Nanobody variants against a ChrR cupin-like domain

The surface that this nanobody covered on its target, a ChrR Cupin-like domain-containing protein, ran from the N-terminal loop across several strands and their adjoining turns. It was largely acidic, with an arginine and some nonpolar patches among the carboxylates.

Target sequence: MNLYDDSHWQEASEYGSGAEKKTLRDENGKKTILLRLPENFHMANHTHVTTEQHFILDGEYKSEGKVYHKGDYQVFSAHENHGPLESEKGALVLVVWDSYQPKN

Starting nanobody: QVQLQESGGGLVQPGGSLRLSCAASGFTFSDYSMYWVRQAPGEGREWVSVIRSDGNSTYYADSVKGRFTIARDNVKNTLYLLMDSLKSDDTAVYYCAASRLNAGEHYLRYHWGQGTQVTVSS

All structures and effects on binding here were computed, not measured. Residues are numbered sequentially along each chain, not by an antibody scheme.

At the start, the binder's Arg52 formed salt bridges with target Asp6 and Glu20, while its CDR3 loop lay across target Arg36, Pro38, Asp58 and Ala91. From the framework, Arg45 and Trp112 held target Glu39, and Trp47 covered target Ser17, Gly18 and Pro38. Each change was made on the best design so far, called the baseline, and compared with it.

Per the model, Y107I probably boosted affinity for the target. In CDR3, Tyr107 had rested against target Asp58, Gly59, Lys89, Gly90 and Ala91, and isoleucine kept only Asp58, Gly59 and Ala91. A compact aliphatic side chain may have fitted these turns better than a ring, despite touching less. The change was kept.

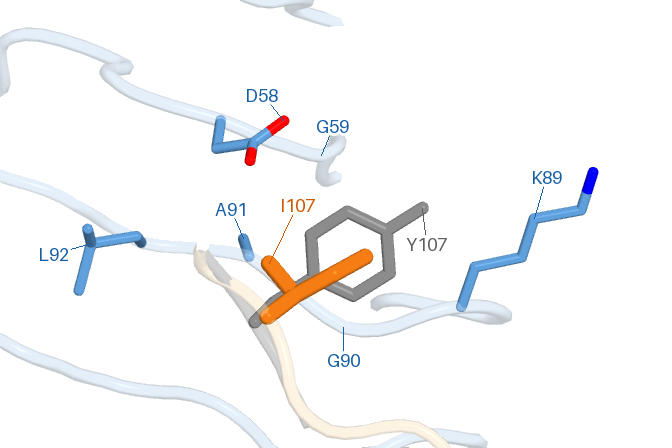
Y107I, with the old side chain in gray, the new one in orange, and target Asp58, Gly59 and Lys89 to Leu92 in blue. The close-ups each come from a single predicted structure, whose polar contacts are dashed; the description keeps to bonds found in a majority of the models.

L108Y gave what was likely a far poorer binder than the baseline in the model. Leu108 in CDR3 had leaned on target Arg36, whereas the tyrosine design could not be placed reliably. The larger ring may not have had room. Leucine stayed.

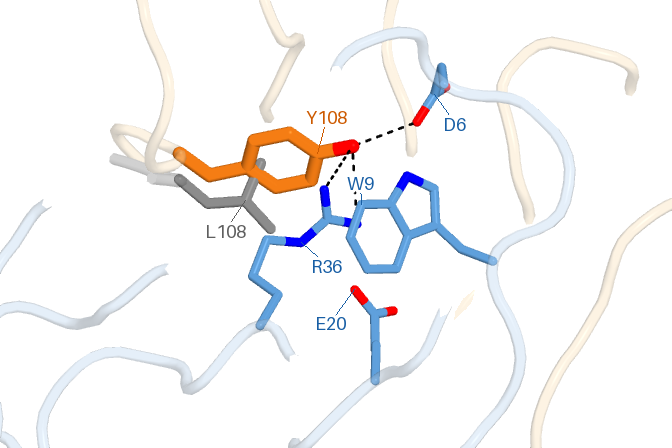
L108Y, shown with target Asp6, Trp9, Glu20 and Arg36.

With Y110H, the modelled complex seemed more loosely bound. Tyr110 in CDR3 had covered target Pro38 and Glu39, and histidine left the binding arrangement uncertain. Its smaller, more polar ring was perhaps a poorer partner for proline, and the change was dropped.

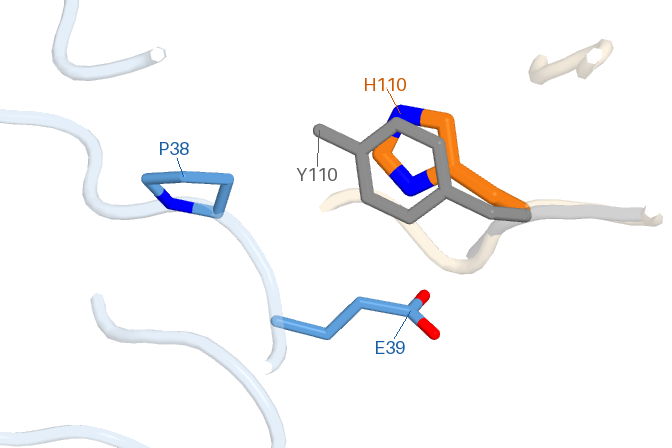
Y110H beside target Pro38 and Glu39.

Introducing S99T into CDR3 left predicted affinity about the same. Neither side chain touched the target consistently. Elsewhere, binder Tyr35 gained a hydrogen bond to target Glu20 and binder Tyr59 met target Gln10, without evident benefit. The baseline retained serine.

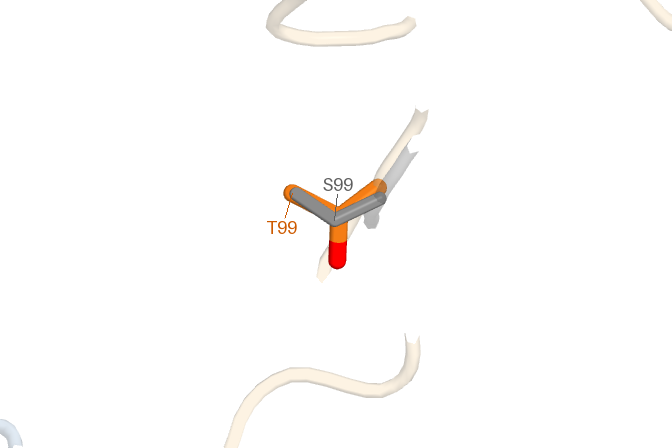
S99T, with no target residue near enough to draw.

The bottom line on A103G was improved predicted binding. This CDR3 position made no lasting target contact before or after, but the binder shifted on the surface. Its Tyr35 now lay against and hydrogen-bonded to target Glu20, its Ser99 bonded to target Arg36, and its Arg52 was no longer near that arginine's like charge. In exchange, binder His106 lost its contact with target Tyr4 and its backbone hydrogen bond to Asp58. Glycine's flexibility may have let the loop settle differently. A103G joined Y107I in the baseline.

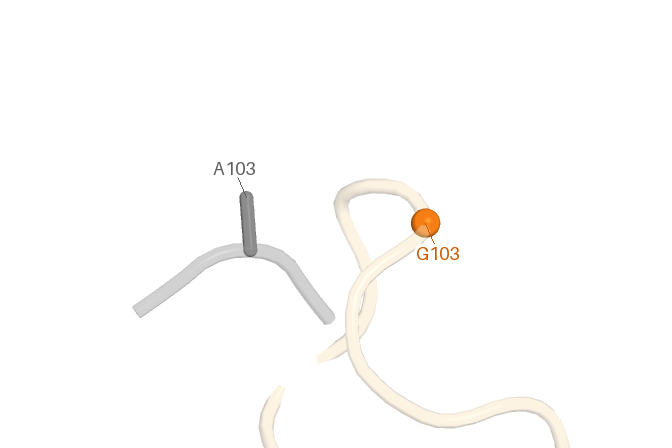
A103G, with the old binder laid onto the new pose and no target residue in drawing range.

The D31S variant's predicted engagement with the target remained about steady. Asp31 in CDR1 had only grazed target Asp6, and serine made no persistent contact. The position was probably too peripheral for removing a negative charge to matter, and the baseline stood.

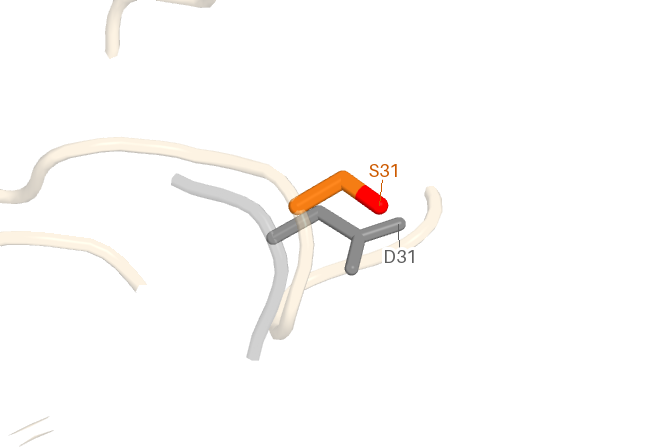
D31S, with no target residue close enough to show.

According to the model, Y35R probably lowered affinity sharply. Tyr35 in CDR1 had offered target Glu20 both a ring and a hydrogen bond. Arginine made a salt bridge there, and binder Ser53 gained a hydrogen bond to target Asp6, but the new positive charge also sat near target Arg36. Repulsion and lost packing plausibly outweighed the gains, so tyrosine stayed.

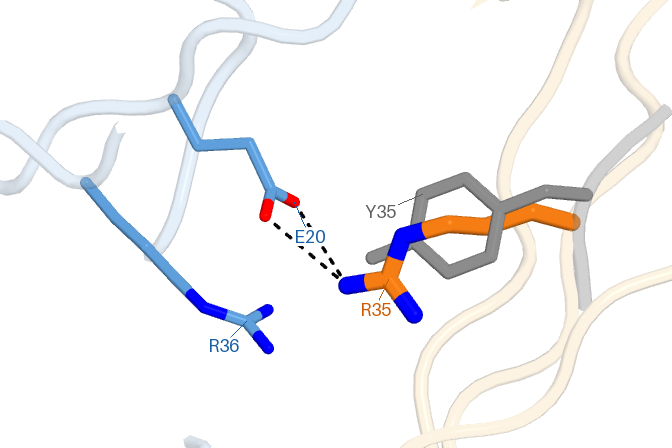
Y35R with target Glu20 and Arg36.

L108Q was predicted to make a much poorer binder than the baseline. In the shifted pose, Leu108 lay against target Asp58, Gly90, Ala91 and Leu92; with glutamine, no dependable pose emerged. Taken with the tyrosine result, this suggested a need for both modest size and nonpolar character. The change was discarded.

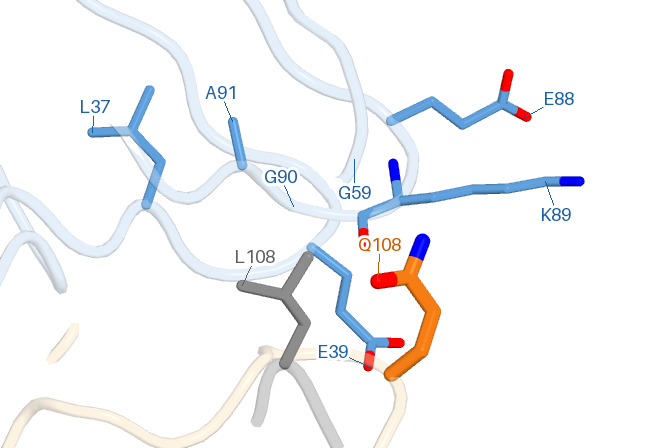
L108Q laid onto the earlier design's pose, near target Leu37, Glu39, Gly59 and Glu88 to Ala91.

With N102V, the computed complex appeared less tightly bound. Asn102 in CDR3 had touched target Tyr4 and Asp5, while valine found no regular partner and the pose moved. Binder Tyr35 and Ser99 lost their bonds to target Glu20 and Arg36, and binder Arg52 again approached Arg36. Added packing by binder Tyr59 on target Gln10 and binder His106 on target Tyr4 apparently did not compensate. Asparagine was retained.

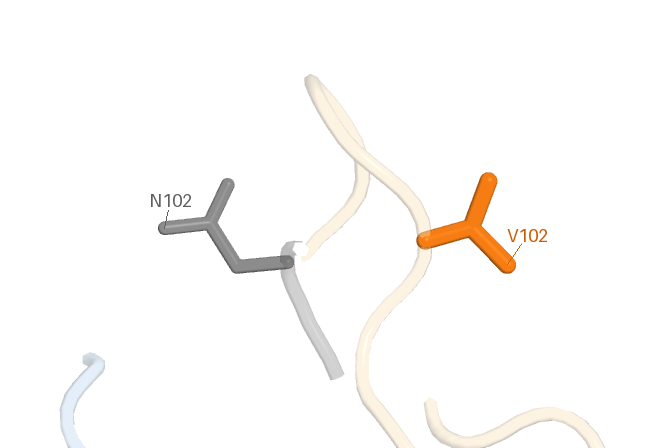
N102V, with the old binder laid onto the new pose and no target residue near enough to appear.

For V50N, the computed verdict was far poorer binding. Val50 in CDR2 had only brushed target Glu11, yet the asparagine design had no trustworthy placement. So slight a contact did not explain the loss, although valine may have supported neighbouring binder side chains. It remained in the baseline.

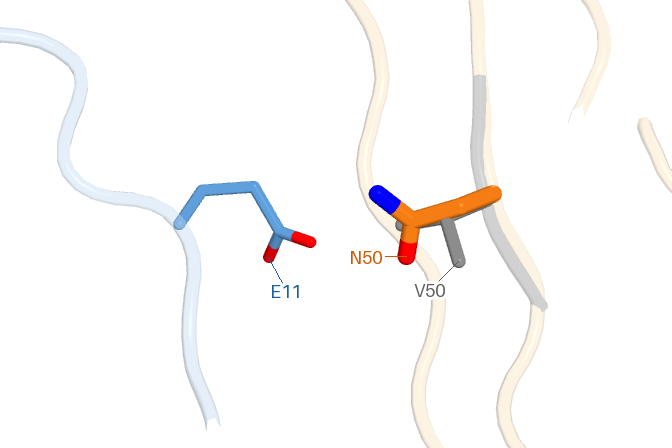
V50N laid onto the earlier design's pose, beside target Glu11.

The I107F variant's modelled engagement with the target likely faded. Ile107 by now sat against target Tyr4 and Leu92, with a backbone hydrogen bond to Arg36. Phenylalanine preserved that bond and the Leu92 contact but lost Tyr4, and binder Leu108 came off target Leu92. As with tyrosine, a ring seemed the poorer shape, and isoleucine stayed.

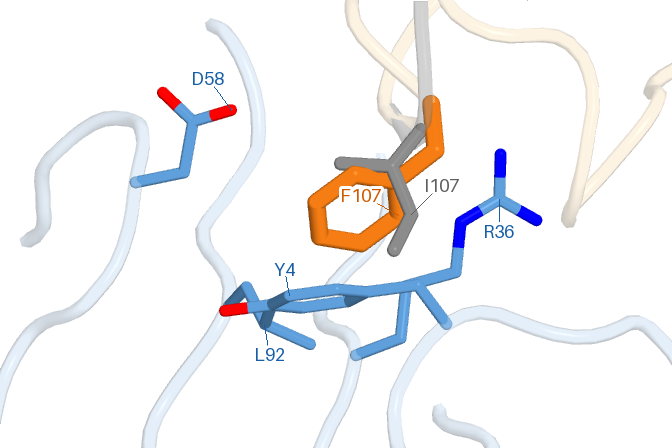
I107F among target Tyr4, Arg36, Asp58 and Leu92.

Per the model, Y110V probably reduced affinity by a wide margin. In this baseline, Tyr110 hydrogen-bonded to target Glu20 and lay over Arg36 and Pro38. The valine design could not be positioned with confidence and was set aside. Both replacements pointed to a need for tyrosine's reach, broad ring and hydroxyl, without separating their contributions.

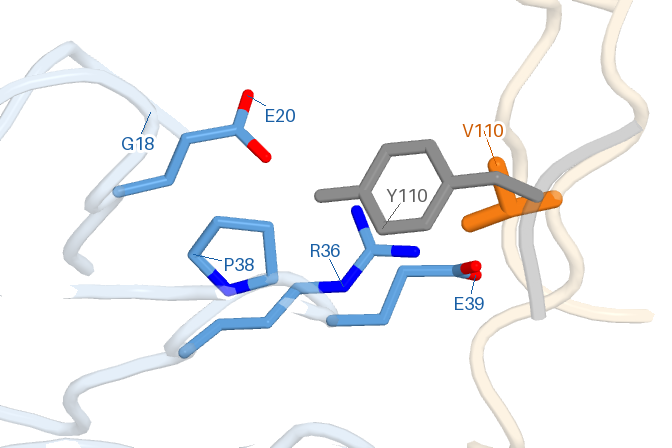
Y110V laid onto the earlier design's pose, with target Gly18, Glu20, Arg36, Pro38 and Glu39.

F29V yielded a design predicted to bind better than the baseline. Neither residue at this CDR1 position held a target contact. However, binder Leu101 left target Arg36, packed against Tyr4 and Asp5, and gained a backbone hydrogen bond to Asp6, while binder Leu108 lost target Leu92. The benefit was presumably indirect, perhaps through repacking within the nanobody that adjusted CDR3. F29V was carried forward.

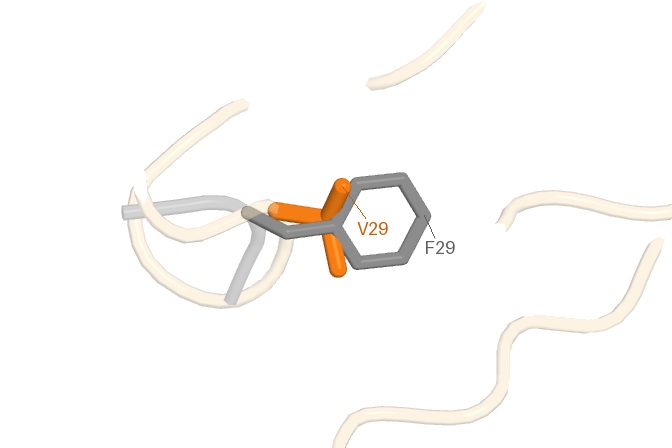
F29V, with no target residue within drawing distance.

With R52K, the predicted complex seemed looser. Arg52 in CDR2 had been resting on target Trp9 and pairing with both Glu11 and Glu20. Lysine kept only the Glu20 salt bridge, and binder Tyr59 lost its hydrogen bond to target Ser13. Charge alone apparently could not replace the flat guanidinium group, which can engage several partners at once. Arginine stayed.

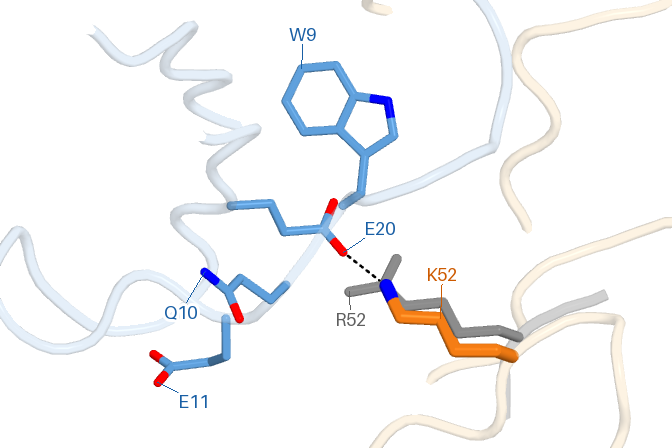
R52K with target Trp9, Gln10, Glu11 and Glu20.

Introducing H106K into CDR3 greatly lowered computed affinity. His106 had hydrogen-bonded to target Asp58; lysine made a backbone hydrogen bond to it and lay along Tyr4, Asp58 and Leu92. The pose shifted, bringing binder Ile107 onto target Asp58 and Gly59 and binder Arg52 near target Arg36. Binder Tyr35 stopped packing against target Glu20, and binder Tyr59 and Ser99 lost their bonds to target Ser13 and Arg36. That wider disruption probably outweighed the local gains, and the change was dropped.

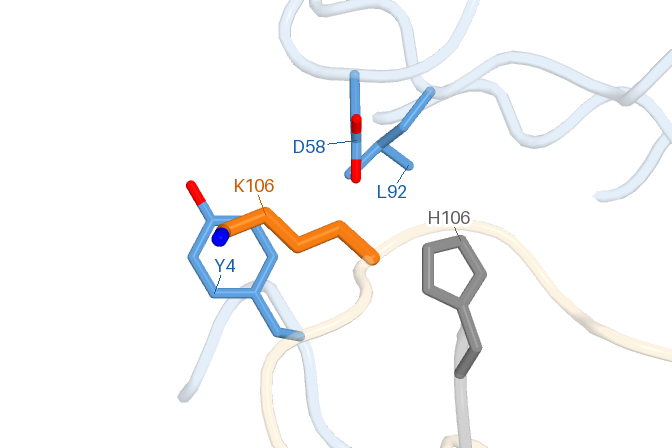
H106K, with the old binder laid onto the new pose, near target Tyr4, Asp58 and Leu92.

The bottom line on I107F, repeated on the baseline carrying F29V, was poorer predicted binding. The ring kept target Leu92, and the backbone bond to Arg36 survived, but contact with Tyr4 was traded for Trp9. Binder Leu101 moved from target Tyr4 and Asp5 back to Arg36, and binder Asn102 lost a backbone hydrogen bond to target Asp6. The extra bulk may have displaced that part of CDR3. Isoleucine was kept.

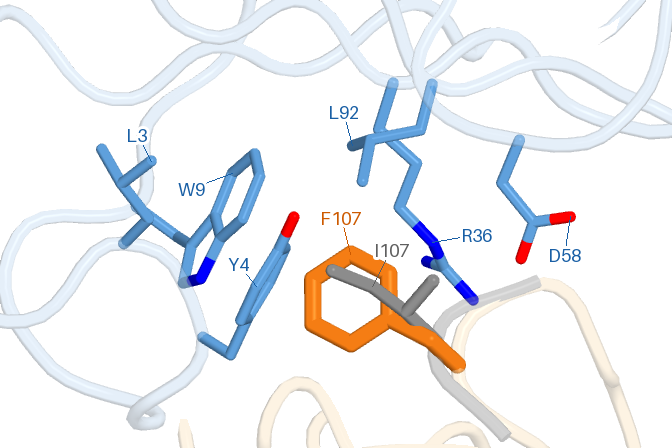
I107F among target Leu3, Tyr4, Trp9, Arg36, Asp58 and Leu92.

The best design of the series combined Y107I, A103G and F29V. It ranked far above the start in predicted binding, and its interface was modelled with confidence.

Final nanobody: QVQLQESGGGLVQPGGSLRLSCAASGFTVSDYSMYWVRQAPGEGREWVSVIRSDGNSTYYADSVKGRFTIARDNVKNTLYLLMDSLKSDDTAVYYCAASRLNGGEHILRYHWGQGTQVTVSS

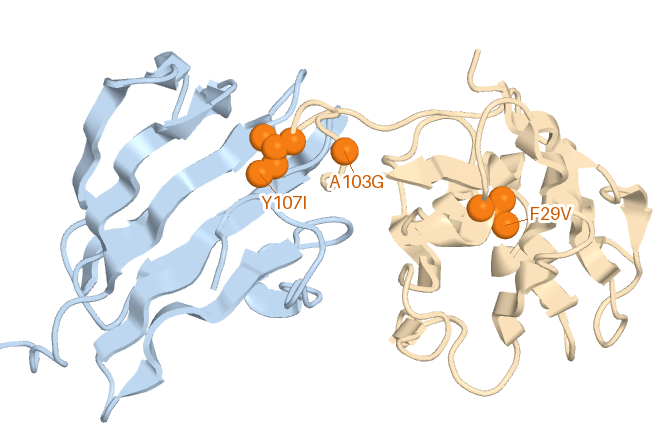
The whole final complex, with the target in pale blue, the binder in pale orange and the side chains that differ from the start as orange spheres.

Against this target, the predictions favored an interface led by CDR3. Medium-sized aliphatic side chains suited binder positions 107 and 108, with isoleucine on target Tyr4 and Leu92 and leucine on target Gly90 and Ala91. Binder Tyr110 spanned target Glu20, Arg36 and Pro38, while polar Asn102 and His106 in the binder bonded to target Asp6 and Asp58, respectively. Outside CDR3, the model preferred a neutral Tyr35 facing target Glu20, and an arginine at 52 reaching target Trp9, Glu11 and Glu20. Binder Gly103, Val29 and Val50 were favored despite little or no direct contact. Framework Arg45, Trp47 and Trp112 and CDR3 Leu101 also lined the interface but were never varied.

The predictions argued against aromatic rings at binder positions 107 and 108, polar amides at 50 and 108, smaller residues at 110, valine at 102, and lysine at 52 or 106. Although the surface was acidic, neither added positive charge improved predicted binding, plausibly because target Arg36 sat among the carboxylates.